User: The target is the S4 RNA-binding domain of tyrosine--tRNA ligase from Onion yellows phytoplasma.

Target sequence: ILLVDALVQTKLATSKSEAREFIKDNTIKLFNQKIKSLDFAITKKNTLFDKYVLLKKGKKNNALIVF

Starting binder: SEYEAYNLSGGELPPPPSPKENVADLASKLQDADPEQRKIILRLVRPHFSKKELKEVLKKMSPEVTEEVGKLAGLSEEDIKEALEAVAKAAQ

Modelled complex:
């Protein structure tokens, strides 16, 4: 799963274009790690218990991916 | 697709998972998280950890995080104090 697609599907971003802008602006964290790569792919190594990925936009907007 | 996606801004949380938890992995994620993320993580995992397992998690983090997480998880002040003592001993 690509970070851009995850941002749209979690509704942290309204479009892939907006998701790319958020990534470029350093507003996106995977857990507490800033992600700057536009083509970042979320894998099981990024997960808690091989299941959860916590995404954050800015200071307050949290989203969860459950595999 | 192979995943479900949740927006958490409205306080919505998914159902808790079946347990196959690793104490060390949980401690690492809680240590690195911010306070809001800690609340989310604990809400997801708390039902699946025994009190004993949570005490083991508390022993693997910094004192400040251990105190915060212990309180969020609903552990007694005595349990938190025991964990803090264990953390201090391990730091030596």
């Amino acid at each position: 799963i690509l970070l851009v697609d995850a941002l749209v599907q979690t509704k942290l971003a309204t479009s892939k274009s907006e998701a790319r802008e958020f990534i470029k602006d350093n507003t996106i964290k995977l857990f507490n790690q800033k992600i700057k790569s536009l083509d970042f792919a979320i894998t099981k190594k990024n997960t808690l218990f091989d299941k959860y990925v916590l995404l954050k936009k800015g200071k307050k907007n949290n989203a969860l991916i459950v595999f | 697709s192979e995943y479900e996606a949740y927006n958490l801004s409205g306080g919505e949380l998914p159902p808790p998972p079946s347990p196959k938890e690793n104490v060390a992995d949980l401690a690492s994620k809680l240590q690195d998280a911010d306070p809001e993320q800690r609340k989310i993580i604990l809400r997801l995992v708390r039902p699946h950890f025994s009190k004993k397992e949570l005490k083991e998690v508390l022993k693997k983090m910094s004192p400040e995080v251990t105190e915060e997480v212990g309180k969020l998880a609903g552990l007694s002040e005595e349990d938190i104090k025991e964990a803090l003592e264990a953390v201090a001993k391990a730091a030596q």

Expert: All structures and effects on binding here are computed from predictions of the interface, not measured.

User: Is editing the binder's Pro19 to Ile and Asp25 to Glu an upgrade?

Expert: Yes, a predicted upgrade, and it becomes the current lead. Loop residue Pro19 has no consistent contact, whereas Ile19 rests against target Phe49, Lys51 and Tyr52. In the first helix, Glu25 reaches further than Asp, lying against target Leu48 and Phe49 and hydrogen-bonding to the latter's backbone. Either edit could account for the gain.

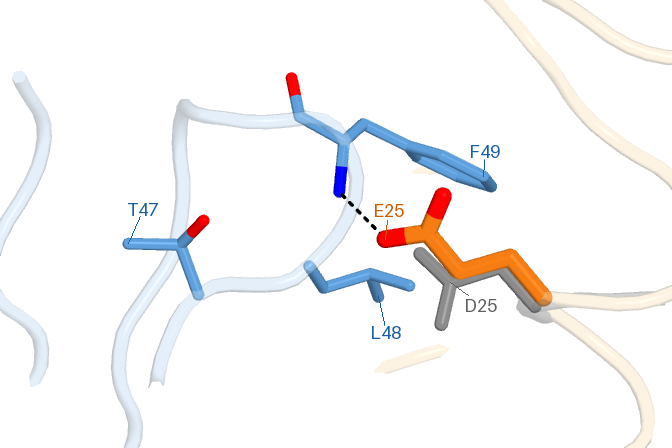
Asp25 to Glu beside target Thr47, Leu48 and Phe49, with the old side chain gray, the new one orange and target residues blue. These views use one predicted model apiece and draw its polar contacts as dashes; a bond that most other predictions lack is treated as absent in the text.

User: What do Ile19 to Met and Asp34 to Glu do to affinity?

Expert: They reduce predicted affinity. The edits alter Ile19's fit against target Phe49 and lengthen the loop residue that forms a salt bridge with target Lys56. The variant cannot be placed reliably, so its contacts are unknown.

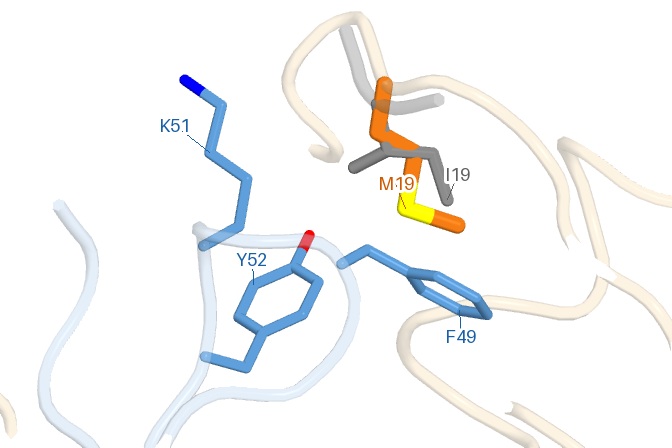
Ile19 to Met near target Phe49, Lys51 and Tyr52.

User: Do Tyr6 to Arg, Glu25 to Leu and Leu44 to Phe favour binding?

Expert: They are predicted to disfavour it. Strand residue Tyr6 covers target Leu64 and Val66, a greasy surface for a charged Arg. Leu25 cannot make Glu's side-chain hydrogen bond, and Phe44 may crowd the second helix against target Tyr52 and Leu64. With no dependable model, these are inferences.

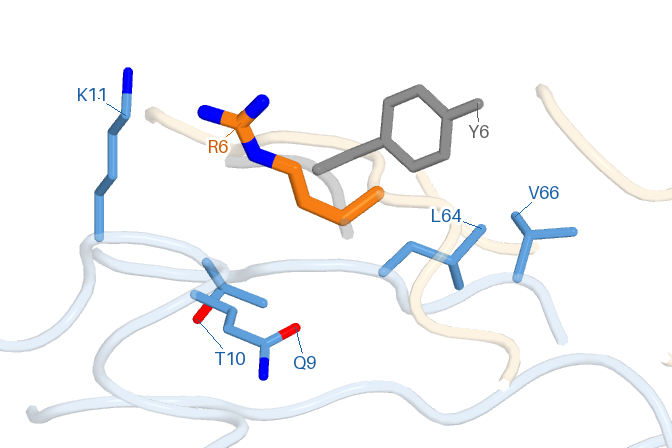
Tyr6 to Arg near target Leu64 and Val66.

User: Do Asn7 to Leu and Lys20 to Leu make the association less stable?

Expert: Yes, it is modelled as less stable. Strand residue Asn7 hydrogen-bonds to the backbone of target Thr10, which a leucine side chain cannot do. Loop residue Lys20 only grazes target Phe49. The new contacts are uncertain.

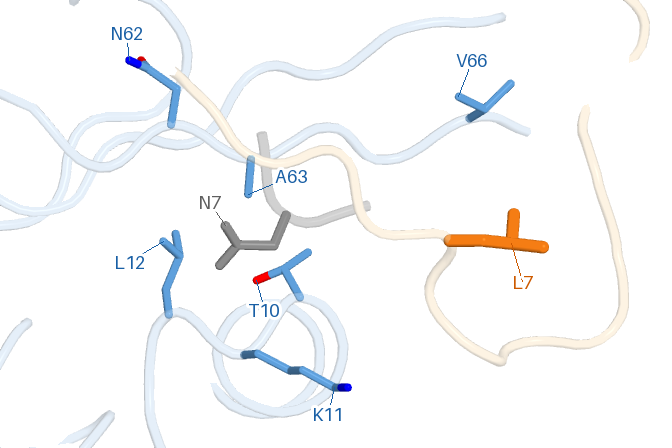
Asn7 to Leu, overlaid on the earlier pose, near target Thr10, Lys11 and Leu12.

User: True or false: with Ala5 to Ile and Glu25 to Arg, the binder no longer binds as well.

Expert: True, according to the prediction. Ala5 tucks against target Gln9 and Thr10, perhaps leaving little room for Ile, while Arg25 replaces the acid that bonds to target Phe49's backbone. No trustworthy pose emerges.

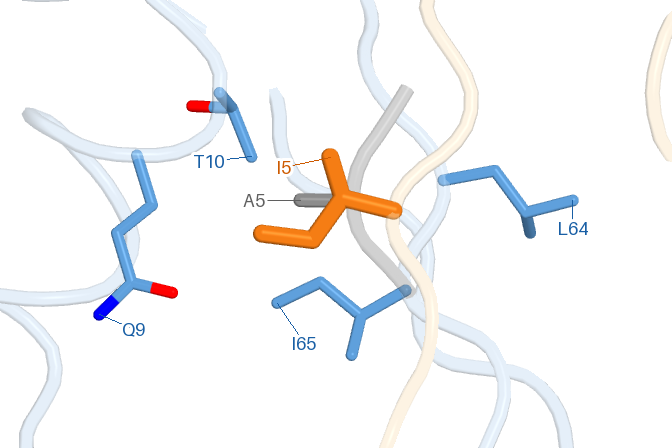
Ala5 to Ile near target Gln9 and Thr10.

User: Are Pro14 to Val and Ile40 to Gln an upgrade?

Expert: No, they are a large predicted downgrade, with no credible placement. Loop residue Pro14 touches target Leu64, and Ile40 in the second helix meets target Leu54 and Asn62. Loosening the loop or making a hydrophobic contact polar could each hurt.

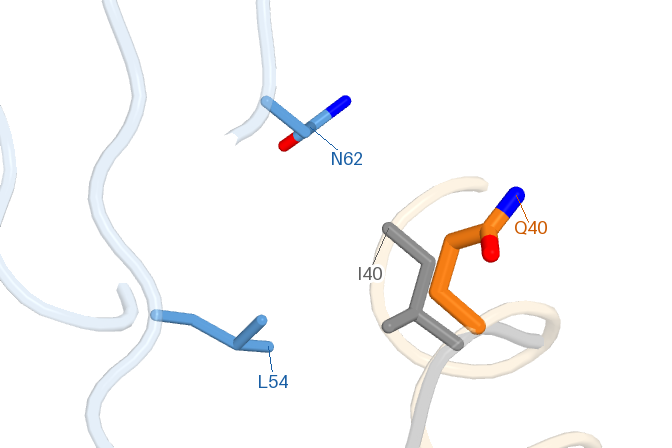
Ile40 to Gln, overlaid on the earlier pose, near target Leu54 and Asn62.

User: How do Glu4 to Asp and Lys20 to Leu affect affinity?

Expert: Expected affinity falls. Glu4 pairs backbone to backbone with target Val66, and Asp generally suits strands less well. However, the pose is uncertain and Leu20 appears in another losing pair, so Asp4 may be harmless.

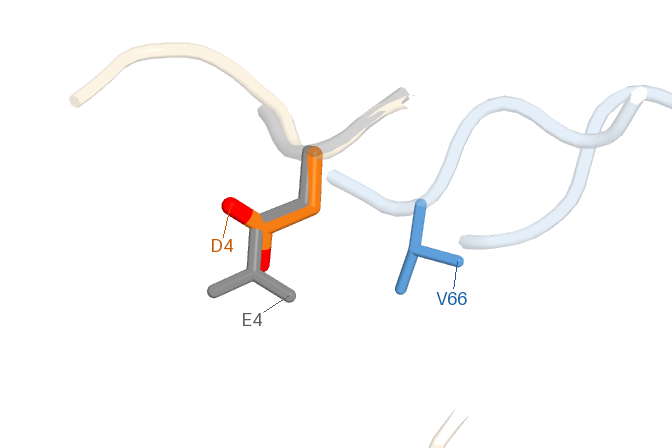
Glu4 to Asp beside target Val66.

User: Do Ile19 to Pro and Glu25 to Asn favour binding or disfavour it?

Expert: They disfavour it in the prediction, leaving the pose unresolved. Proline returns where it originally made no steady contact, and Asn is as short as the original Asp. Both probably surrender contact around target Phe49.

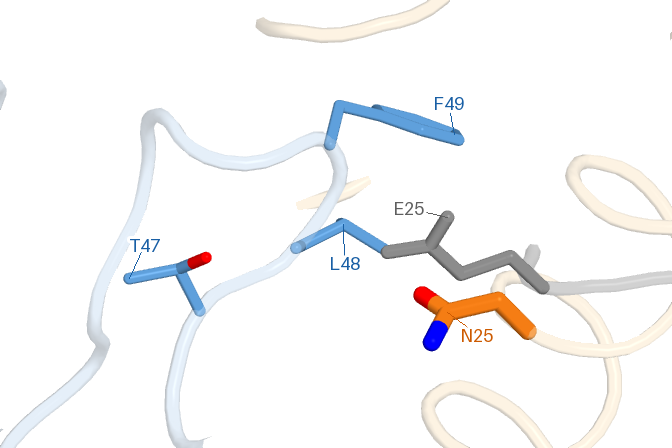
Glu25 to Asn near target Thr47, Leu48 and Phe49.

User: Do Glu21 to Pro and Ile41 to Met destabilise the association?

Expert: No, computed stability is about the same, so neither is kept. Loop position 21 skims target Phe49 either way. In the second helix, Met41 adds target Leu48 to Ile's contacts with Phe31 and Leu54, but binder Ile19 loses target Tyr52, possibly offsetting that.

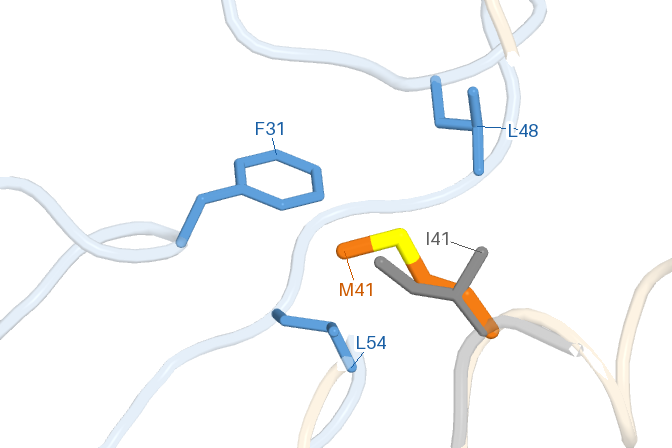
Ile41 to Met among target Phe31, Leu48 and Leu54.

User: True or false: Lys29 to Leu, Glu36 to Asn and Ile40 to Gln weaken binding.

Expert: True, predicted binding is far weaker, with no reliable pose. Lys29 in the first helix lies along target Phe31 and Leu48, while Glu36 in the second hardly reaches target Asn62. Both large drops share Gln40, suggesting that target Leu54 prefers a hydrophobic neighbour, though that edit never appears alone.

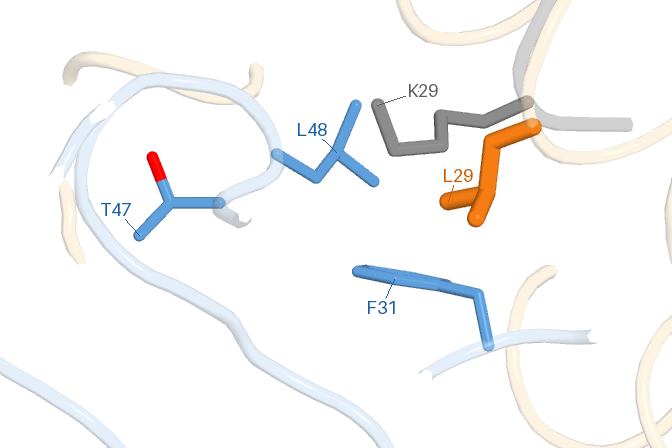
Lys29 to Leu, overlaid on the earlier pose, near target Phe31, Thr47 and Leu48.

User: Are Lys20 to Met and Asn22 to Asp an upgrade on the current lead?

Expert: No, a predicted downgrade. Loop residue Asn22 sits against target Phe49, where a negative charge may be unwelcome. Lys20's faint contact explains little, and the variant's pose is unclear.

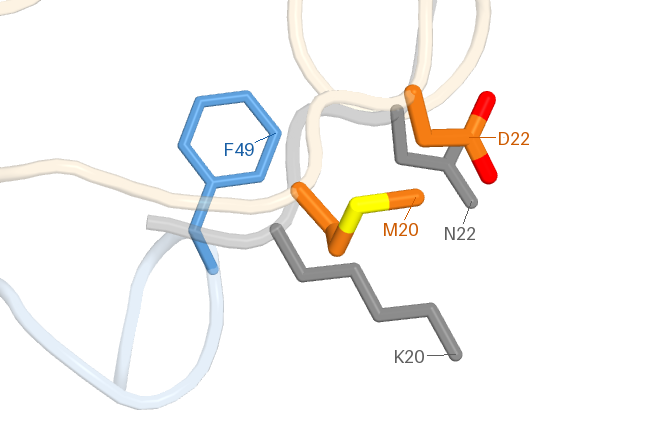
Asn22 to Asp and Lys20 to Met beside target Phe49.

User: What happens to affinity with Ala5 to Ile, Pro14 to Phe and Asp34 to Tyr?

Expert: It is predicted to drop. Larger side chains replace those against target Gln9, Thr10 and Leu64, and Tyr34 cannot form the salt bridge to target Lys56. Without a convincing pose, crowding and lost charge both remain plausible.

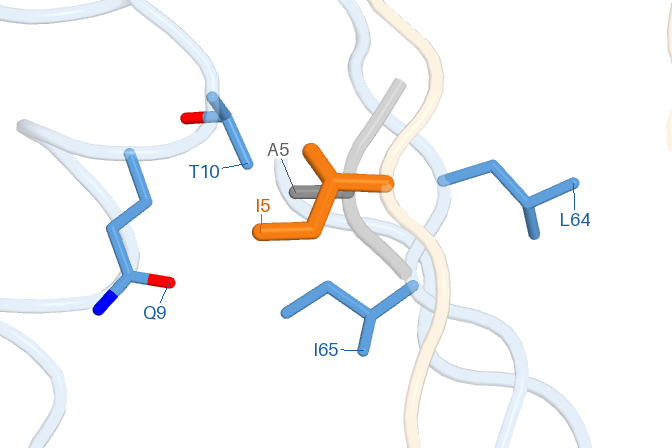
Ala5 to Ile near target Gln9, Thr10, Leu64 and Ile65.

User: Is binding favoured by Leu8 to Asn and Gln37 to Asp?

Expert: No, the prediction disfavours them. Leu8, just past the strand, nestles against target Asn62, Ala63 and Leu64. Gln37 in the second helix hydrogen-bonds to target Phe31's backbone and touches Leu54 and Lys56. Asn probably sacrifices hydrophobic contact and Asp reach, though the variant cannot be positioned with confidence.

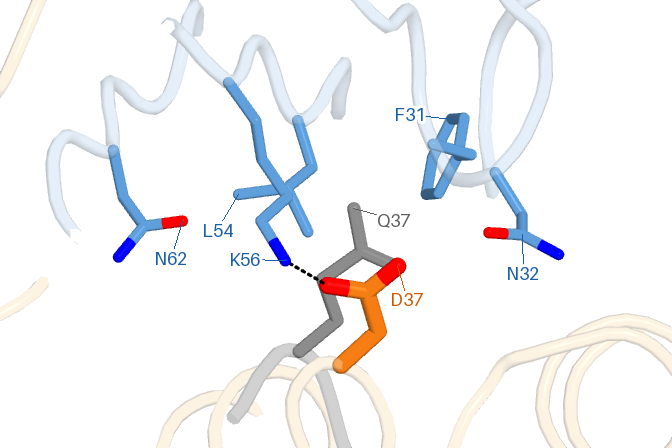
Gln37 to Asp near target Phe31, Leu54 and Lys56.

User: Do Pro17 to Lys and Glu36 to Asp make the complex less stable?

Expert: No, it is modelled as more stable and becomes the current lead. Loop position 17 trades target Tyr52 for Lys51 and Val66, perhaps through lysine's long carbon chain. Asp36 moves from target Asn62 to the fringe of Lys56 and Lys59, whose charge may suit it. Binder Gln37 gains target Asn32 and Ile41 gains Leu48, while Tyr6 loses Leu64.

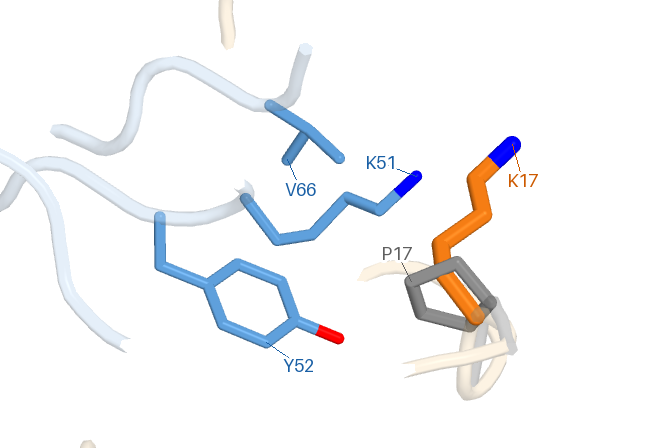
Pro17 to Lys near target Lys51, Tyr52 and Val66.

User: True or false: with Ser18 to Pro and Ile41 to Met, the binder binds less well.

Expert: False; predicted binding improves, making this the current lead. Met41 spans target Phe31, Leu48 and Leu54, where Ile now reaches only the leucines. Pro18, like Ser, just brushes target Lys51 but may stiffen the loop. Binder Lys29 gains a hydrogen bond to target Thr47's backbone, Asp36 a salt bridge to target Lys56, and Gln37 contact with that lysine. Met41's earlier neutral pairing suggests that context matters.

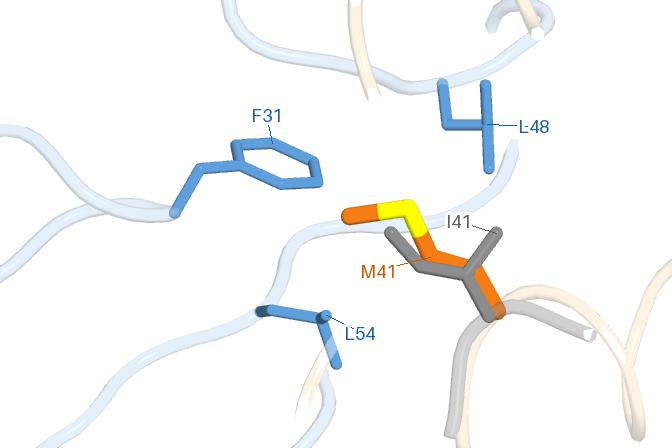
Ile41 to Met against target Phe31, Leu48 and Leu54.

User: Are Glu2 to Ala, Glu21 to Pro and His48 to Asn an upgrade?

Expert: Yes, a predicted upgrade, and all three are kept. Near the N-terminus, Ala2 skims target Val66 as well as Phe67. Pro21 still only grazes target Phe49, and position 48 in the binder's second helix has no stable contact before or after. The contacts do not explain the gain.

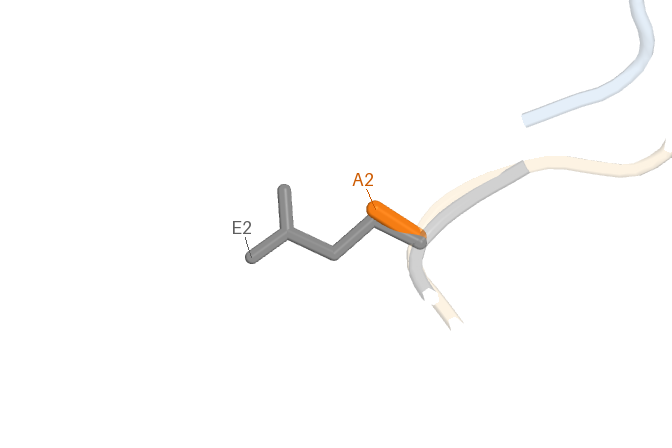
Glu2 to Ala, with no target residue close enough to be drawn.

User: Which design is best overall, and what does this target want?

Expert: That last design, whose interface is confidently modelled and whose predicted binding is far better than the start's.

Final binder: SAYEAYNLSGGELPPPKPIKPNVAELASKLQDADPDQRKIMLRLVRPNFSKKELKEVLKKMSPEVTEEVGKLAGLSEEDIKEALEAVAKAAQ

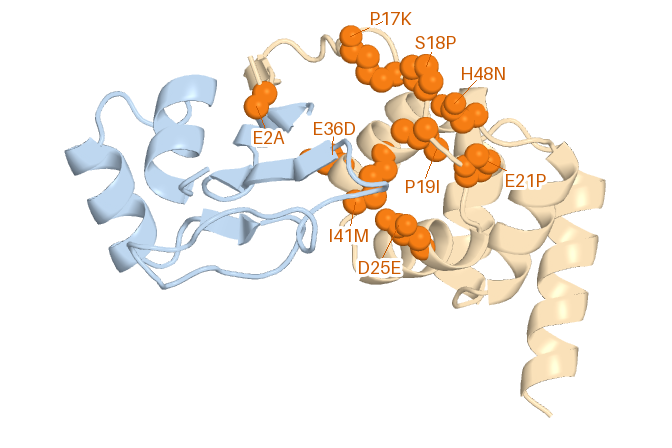
The final complex, with the target pale blue, the binder pale orange and side chains that differ from the start as orange spheres.

The predictions favour a binder strand whose residues 4, 6 and 8 pair with the backbone of target Val66, Leu64 and Asn62. Around it belong aromatic Tyr3 and Tyr6, small Ala5, hydrogen-bonding Asn7, and nonpolar Leu8 and Pro14.

They also favour surrounding target Phe49 with binder Ile19, Asn22, Leu26, Val45 and Phe49, with Glu25 reaching its backbone. The target's Phe31, Leu48, Leu54, Tyr52 and Leu64 suit hydrophobic Ile40, Met41 and Leu44. Long binder side chains at Lys17, Lys29 and Gln37 add contact, and acidic Asp34 complements target Lys56.

Although every edit comes in a group, the predictions argue most against polarity at binder position 40. They also discourage bulk at 5, polarity at 8, shorter side chains at 25 or 37, and replacing Ile19, Lys20 or Asp34.